The target is a cupin type-2 domain-containing protein from Burkholderiales, possibly a single domain of a longer chain. Its binding site lies mostly on beta strands, with some neighbouring loops, and combines exposed hydrophobic side chains with a few charged ones. The binder is a nanobody.

Target sequence: MAQAHARPGEVVRLAPYGERLAEHRTTAILKAEQLELVRIVLPAGRGLPEHRAPGEITVLCLEGRIAFDTPAGRQVMQAGDLIHLPRQEPHALLALENASALVTLCIARTA

Starting nanobody: QVQLQESGGGVVGPGGSLRLACAFSGRTFGIFILAWFRQTPGEERDFVAAIMRNSDITSYGDFVEGRFTITRDNAKNTVNLQMNFLKPEDTADYYCAAIAWRGFKGDEIYWGQGTQVTVSS

Backbone model:
Amino acid sequence: MAQAHARPGEVVRLAPYGERLAEHRTTAILKAEQLELVRIVLPAGRGLPEHRAPGEITVLCLEGRIAFDTPAGRQVMQAGDLIHLPRQEPHALLALENASALVTLCIARTA
Amino acid sequence: QVQLQESGGGVVGPGGSLRLACAFSGRTFGIFILAWFRQTPGEERDFVAAIMRNSDITSYGDFVEGRFTITRDNAKNTVNLQMNFLKPEDTADYYCAAIAWRGFKGDEIYWGQGTQVTVSS
């Protein structure tokens, strides 16, 4: 039941949740001065609507399959797949199977 | 707040077809996914199909195996499930669902009351 973020230097274990994925929720892993990391949890048929992040992001699929939609088209991510998006790039997600992914958001200093 | 009405369930022989329909109404702002789930007695609801409201991205449960097609009509606020090549294993209550984004509260799922599909010999 702890909601503590990871401390600097602390190892974070991101093993797949497996069959118990639906018992978990999207959680913040850490928020540092330049980075925010969130583990998103999407049961099959759930997703995120089209939106834009203020900074660059990466999304690493940890388990399952996710349809990832950007202006360049739609792609399917599976475990181990990584995508990078520049700041303000529109994107939407739909889980094709129970899925979780690690999102890294750059907290960019804007001009 | 969001209300969903399913129709089209019934009894059909193996290999037959049914078309389920769902109309949704009320406070539809924020709905971004329309979906179908099914449930047999004593089990959790199984994911059948989903479609994004504002794009053609679709998702299907593994057991569908290309037999079902989800479609939507945004002008009529409806979502349909065409079910072909039905098997006895498809016998279940089928539920329409709408998933809405509620900002800082995340998403919220609204369920219909269900429509029974029975595949019998």

Nothing here has been made or measured: all structures and binding effects are computed. Residues are numbered sequentially along each chain, not by an antibody scheme.

In the starting model, the nanobody's CDR1 loop rests Phe32 on the target's Gly47, Leu48 and Pro49, and Ile33 on Arg46 and Leu94. CDR2 gathers around the same Leu94. From CDR3, Trp101 covers Leu48 and Pro49, while Asp107 forms a salt bridge with Arg46. Each trial alters the current lead, the best design so far, and is compared with it.

What does Asn54Lys/Ile57Leu/Lys105Phe do to the starting design? It brings a predicted gain and becomes the current lead. In CDR3, Lys105 had no steady contact, whereas Phe105 lies against the target's Thr26, Thr27 and Val38. In CDR2, Leu57 keeps isoleucine's contacts with Arg74 and Leu94 but trades Asp69 for Ala67, a more natural partner for a nonpolar side chain. Position 54 stays clear of the target. The new aromatic contact is a plausible cause, though this trial cannot separate the substitutions.

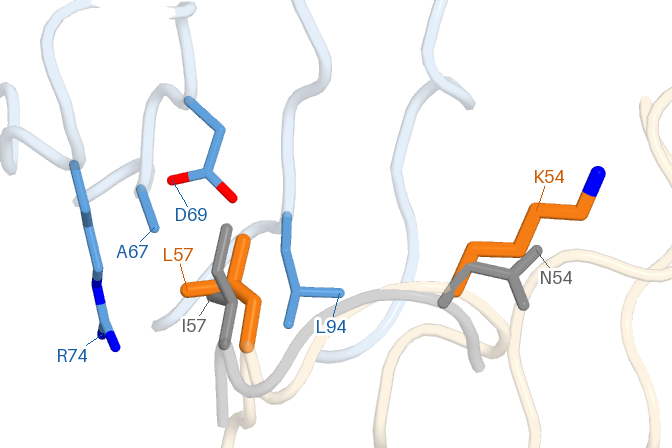
Ile57Leu and Asn54Lys with the target's Ala67, Asp69, Arg74 and Leu94; old side chains are gray, new ones orange and target residues blue. Each close-up shows one of several predicted models, with close polar atoms joined by dashes; the description keeps to bonds found in a majority of the models.

How does Phe32Asn/Leu57Tyr/Ser59Asn fare? The predicted loss is large, and the model cannot place the binder reliably. Asn32 removes the ring that covered the target's Gly47 to Pro49, and Tyr57 adds bulk beside Arg74. Asn59 replaces a serine that touched Leu94 and Leu96 and hydrogen-bonded to the backbone of Ala95. Any of these could be responsible.

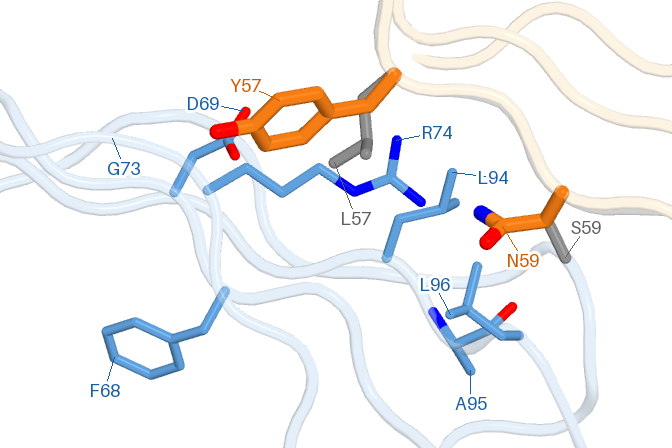
Ser59Asn and Leu57Tyr, laid onto the earlier design's pose, with target residues including Asp69, Arg74, Leu94 and Ala95.

And Phe32His/Met52Val/Trp101Val? This variant is far less likely to bind, by the model, which finds no convincing arrangement for it. The binder's Phe32 and Trp101 both covered the target's Leu48 and Pro49, while Met52 touched Leu94. Smaller side chains at all three positions probably leave hydrophobic surface uncovered.

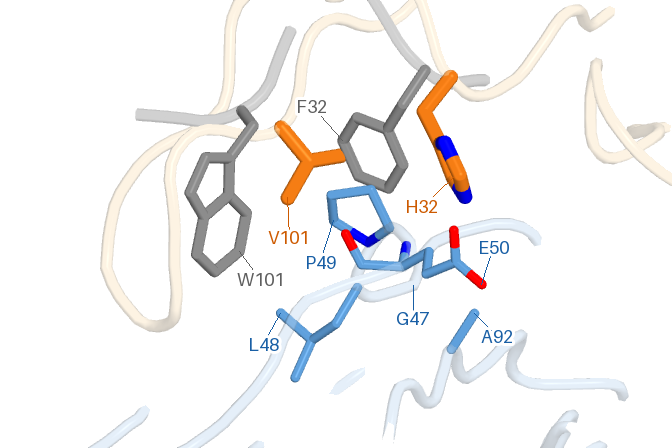
Phe32His and Trp101Val with the target's Gly47, Leu48, Pro49, Glu50 and Ala92.

What happens with Ser59Ile alone? It ranks far lower, with no dependable pose. Isoleucine might seem a good match for the target's Leu94 and Leu96, but it is branched, bulkier than serine and has no hydroxyl. The likely inference is that this CDR2 position needs to stay small and keep its hydrogen bond to the Ala95 backbone.

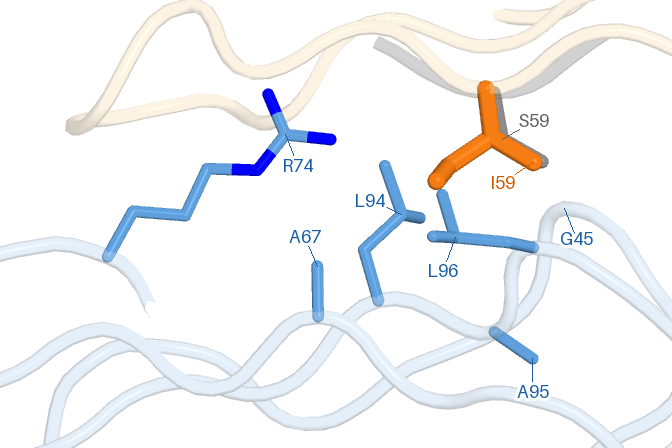
Ser59Ile, laid onto the earlier design's pose, with target residues including Leu94, Ala95 and Leu96.

What is the effect of Ile33Val in CDR1? The predicted effect is negative. Isoleucine sat against the target's Arg46 and Leu94, whereas valine, one carbon shorter, only grazes Gly45 and Leu94. The chemistry is nearly the same, so the missing reach seems to be what matters.

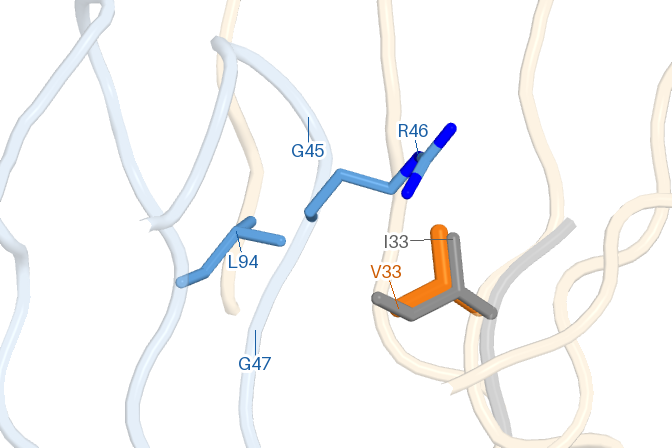
Ile33Val with the target's Gly45, Arg46, Gly47 and Leu94.

What about Phe104Tyr in CDR3? The design is more likely to bind, by the model, and takes over as the current lead. Phenylalanine touched only the target's Leu48, while tyrosine also reaches Ile40 and Leu105. Nearby, the binder's Trp101 gains contact with His51. No hydrogen bond to the target appears for the added hydroxyl, so the benefit may come from a better-seated ring.

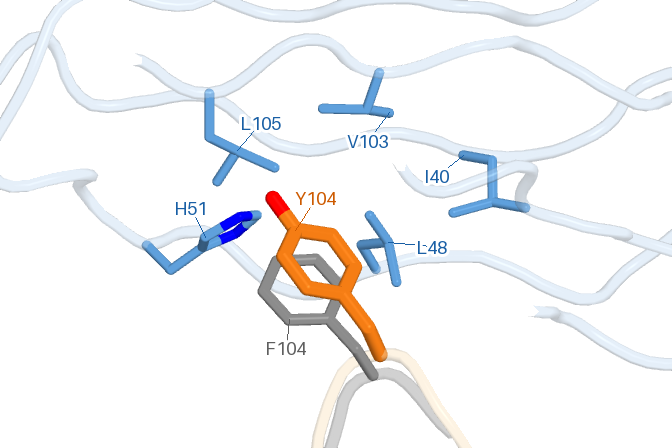
Phe104Tyr with the target's Ile40, Leu48, His51, Val103 and Leu105.

How does Ile33Val behave with Tyr104 in place? This time there is a large predicted loss. Valine again gives up the target's Arg46 and merely brushes Gly45 and Leu94. The binder's Ile99 and Asp107 pick up packing against Arg46, apparently without compensating. The contacts do not explain why the penalty is bigger here.

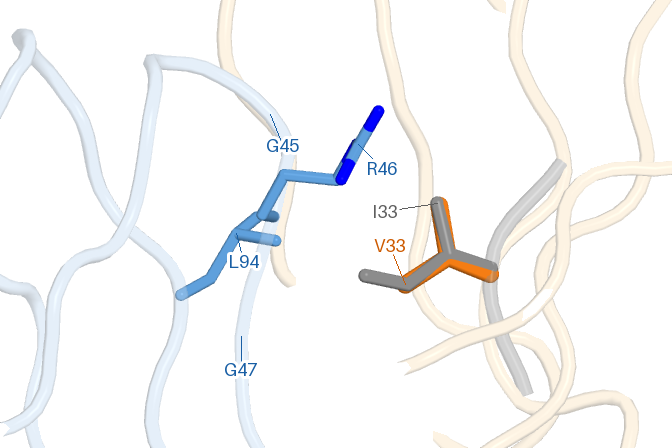
Ile33Val with the target's Gly45, Arg46, Gly47 and Leu94.

Where does Leu57Arg leave the design? It ranks much lower, and its placement on the target becomes uncertain. Leucine lay against the target's Ala67, Arg74 and Leu94. Although arginine could in principle pair with Asp69, it also brings positive charge close to Arg74 and removes a compact hydrophobic side chain. Those costs presumably dominate.

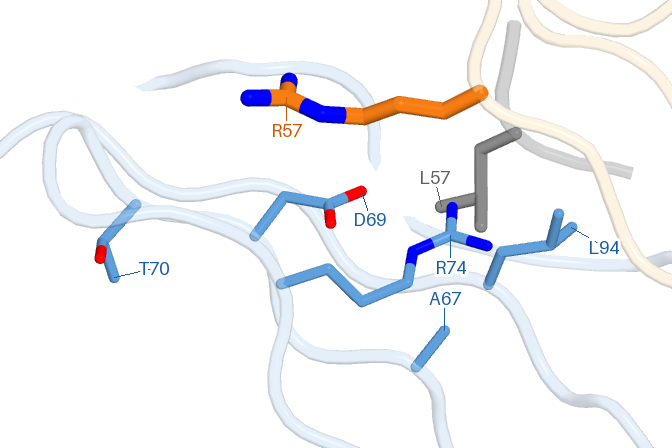
Leu57Arg with the target's Ala67, Asp69, Thr70, Arg74 and Leu94.

What comes of Phe32Tyr/Ala100Lys/Gly106Pro? The predicted effect is strongly negative, and no trustworthy complex emerges. Tyr32 adds a hydroxyl to the ring facing the target's Gly47 to Pro49. The binder's Ala100 and Gly106 had no steady target contacts, but a long lysine or a rigid proline could reshape CDR3. The causes cannot be told apart.

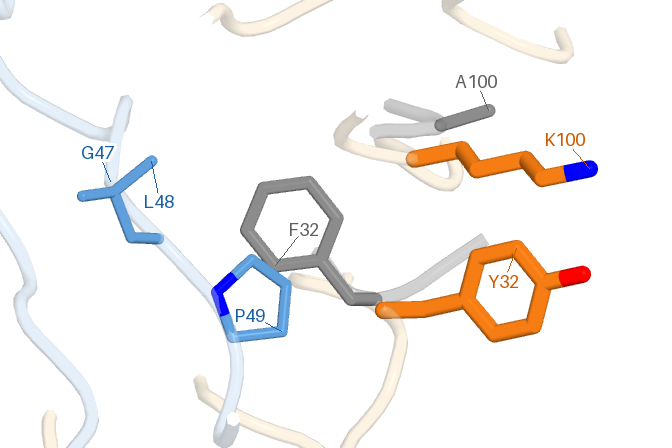
Phe32Tyr and Ala100Lys with the target's Gly47, Leu48 and Pro49.

How does the model judge Phe32Tyr/Tyr104Phe/Phe105Gly? It predicts a heavy loss and cannot settle on a pose. Besides altering the CDR1 ring, this reverses the favourable substitution at 104. It also deletes the side chain at 105, which in the current lead spans the target's Thr26, Thr27, Ala28 and Val38. CDR3 probably loses much of its hold, though Tyr32 may contribute.

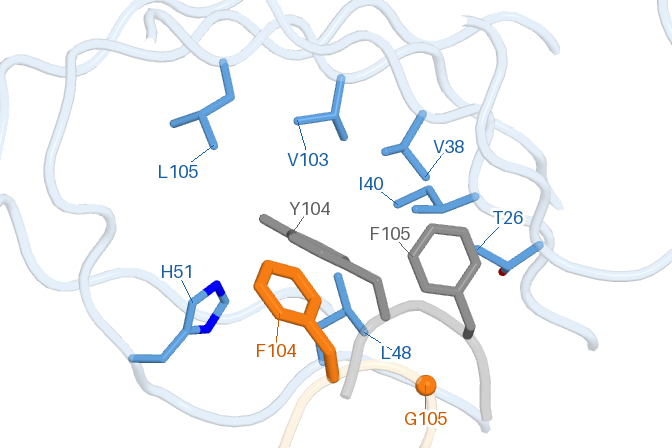
Tyr104Phe and Phe105Gly with target residues including Thr26, Val38, Ile40, Leu48 and Leu105.

What does Asp56Glu/Leu57Arg/Ser59Gln do in CDR2? The variant is much less likely to bind, by the model, and its position is unresolved. The binder's Asp56 formed a salt bridge with the target's Arg74, and glutamate keeps that charge on a longer arm. Arg57 was already costly alone, and Gln59 enlarges the small residue beside Ala95, so little can be concluded about Glu56.

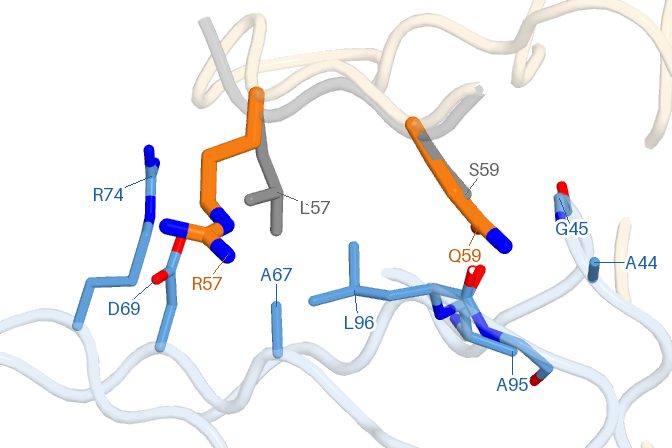
Leu57Arg and Ser59Gln, laid onto the earlier design's pose, with target residues including Asp69, Arg74, Ala95 and Leu96.

What follows from Phe32Trp on its own? A steep predicted loss, with no reliable docking. Tryptophan is still aromatic, but its double ring may not fit where phenylalanine lies against the target's Gly47, Leu48 and Pro49. Asparagine, histidine and tyrosine also appeared only in much poorer designs, although never alone. That suggests a position sensitive to exact shape.

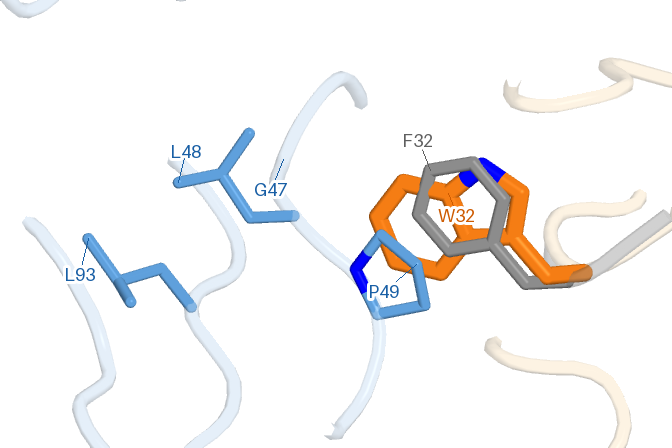
Phe32Trp with the target's Gly47, Leu48, Pro49 and Leu93.

How about Asp56Lys/Leu57Gln/Ser59Ile? It ranks far below the current lead and yields no credible pose. Lys56 puts a like charge where the salt bridge to the target's Arg74 was, and Gln57 brings a polar group to Ala67 and Leu94. Both look unsuitable, but Ile59 caused a large drop by itself, so neither can be judged separately.

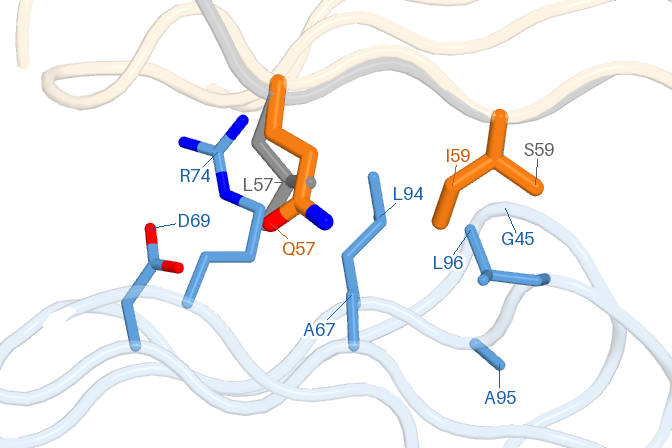
Ser59Ile and Leu57Gln, laid onto the earlier design's pose, with target residues including Ala67, Arg74, Leu94 and Ala95.

What does Phe105Asn change? The design becomes less likely to bind, by the model. Asn105 makes a backbone hydrogen bond with the target's Arg25 but gives up the ring's contacts with Thr26, Thr27, Ala28 and Val38. Elsewhere, the binder's Trp101 loses His51 and its Ile109 loses Arg46. The ring therefore seems worth more than the hydrogen bond, perhaps partly because it steadies CDR3.

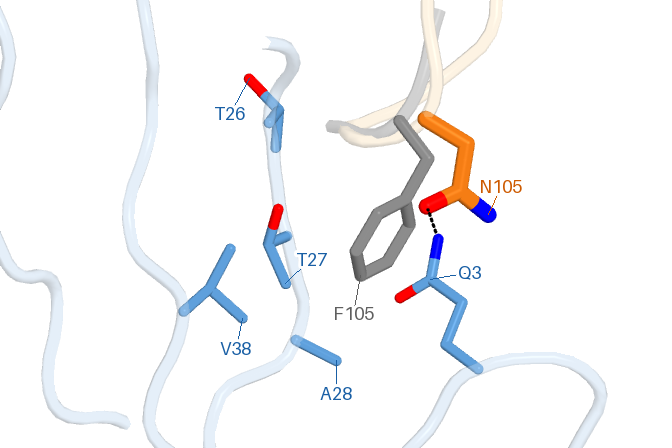
Phe105Asn with the target's Gln3, Thr26, Thr27, Ala28 and Val38.

What is the result of Met52Asp? The predicted effect is sharply negative, leaving the binding mode undetermined. This CDR2 methionine rested on the target's Leu94. Aspartate is shorter and charged, and a leucine offers nothing to replace the water that a carboxylate must shed, which probably explains the drop.

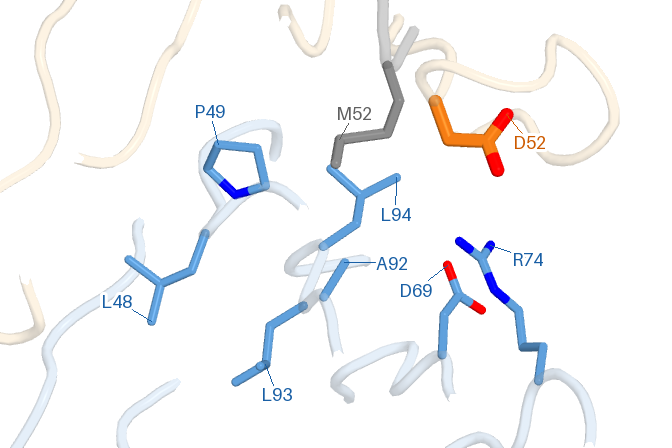
Met52Asp with target residues including Asp69, Arg74, Ala92 and Leu94.

How does Ile109Tyr in CDR3 compare? It ranks lower. Isoleucine lay against the target's Arg46; tyrosine keeps that contact and adds a hydrogen bond, while the binder's Asp107 gains packing against the same arginine. These contacts do not account for the predicted loss, a reminder that an extra hydrogen bond need not help.

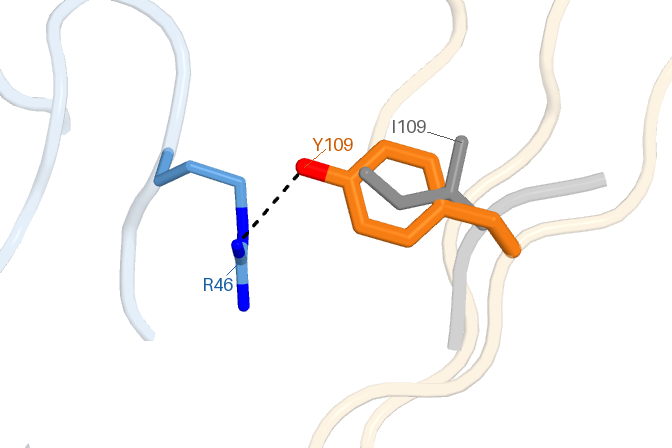
Ile109Tyr with the target's Arg46.

And what of Phe105Trp? The predicted effect is about neutral, so the current lead stays. Tryptophan keeps the contacts with the target's Thr27, Ala28 and Val38 but not Thr26. This patch seems to accept either ring, with no evident benefit from the larger one.

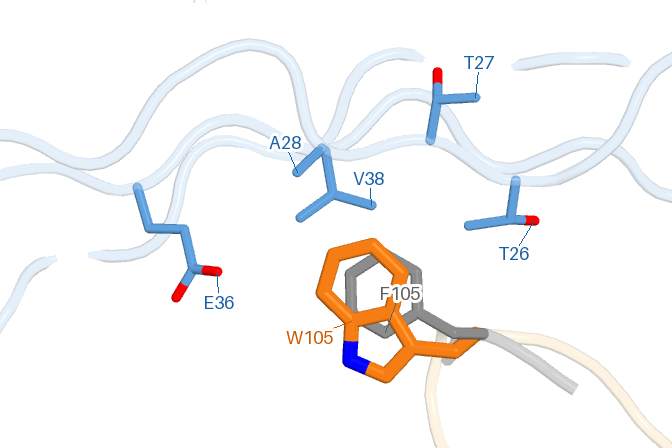
Phe105Trp with the target's Thr26, Thr27, Ala28, Glu36 and Val38.

The best design overall carries Asn54Lys/Ile57Leu/Phe104Tyr/Lys105Phe. It ranks higher than the start, and the model is confident of its interface.

Final nanobody: QVQLQESGGGVVGPGGSLRLACAFSGRTFGIFILAWFRQTPGEERDFVAAIMRKSDLTSYGDFVEGRFTITRDNAKNTVNLQMNFLKPEDTADYYCAAIAWRGYFGDEIYWGQGTQVTVSS

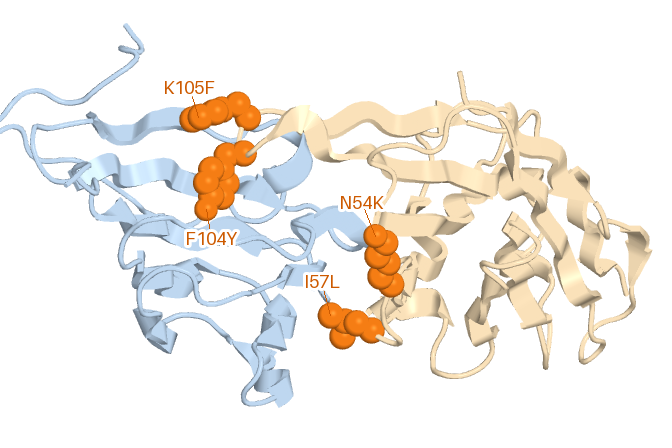
The whole final complex, with the target pale blue, the binder pale orange and side chains that differ from the start as orange spheres.

For this target, the predictions favour aromatic side chains over the stretch from Gly47 to His51 and the surface beside it. The binder's Phe32 and Trp101 share Leu48 and Pro49, and Tyr104 extends the coverage to Ile40 and Leu105. Position 105 is best served by phenylalanine or tryptophan over Thr27, Ala28 and Val38.

Around the target's Leu94, the model prefers nonpolar side chains of the right length: Ile33, Met52 and Leu57, with a small Ser59 hydrogen-bonded to the Ala95 backbone. The binder's Asp56 and Asp107 pair with the target's Arg74 and Arg46, and framework Phe47 rests on Ala44 and Gly45, though none of these binder residues was varied alone.

The predictions argue against enlarging the binder's Phe32 or Ser59, shortening Ile33, putting aspartate at 52 or arginine at 57, removing the ring at 105, and replacing Ile109 with tyrosine. Throughout, well-fitted hydrophobic contact is predicted to serve binding better than an added hydrogen bond.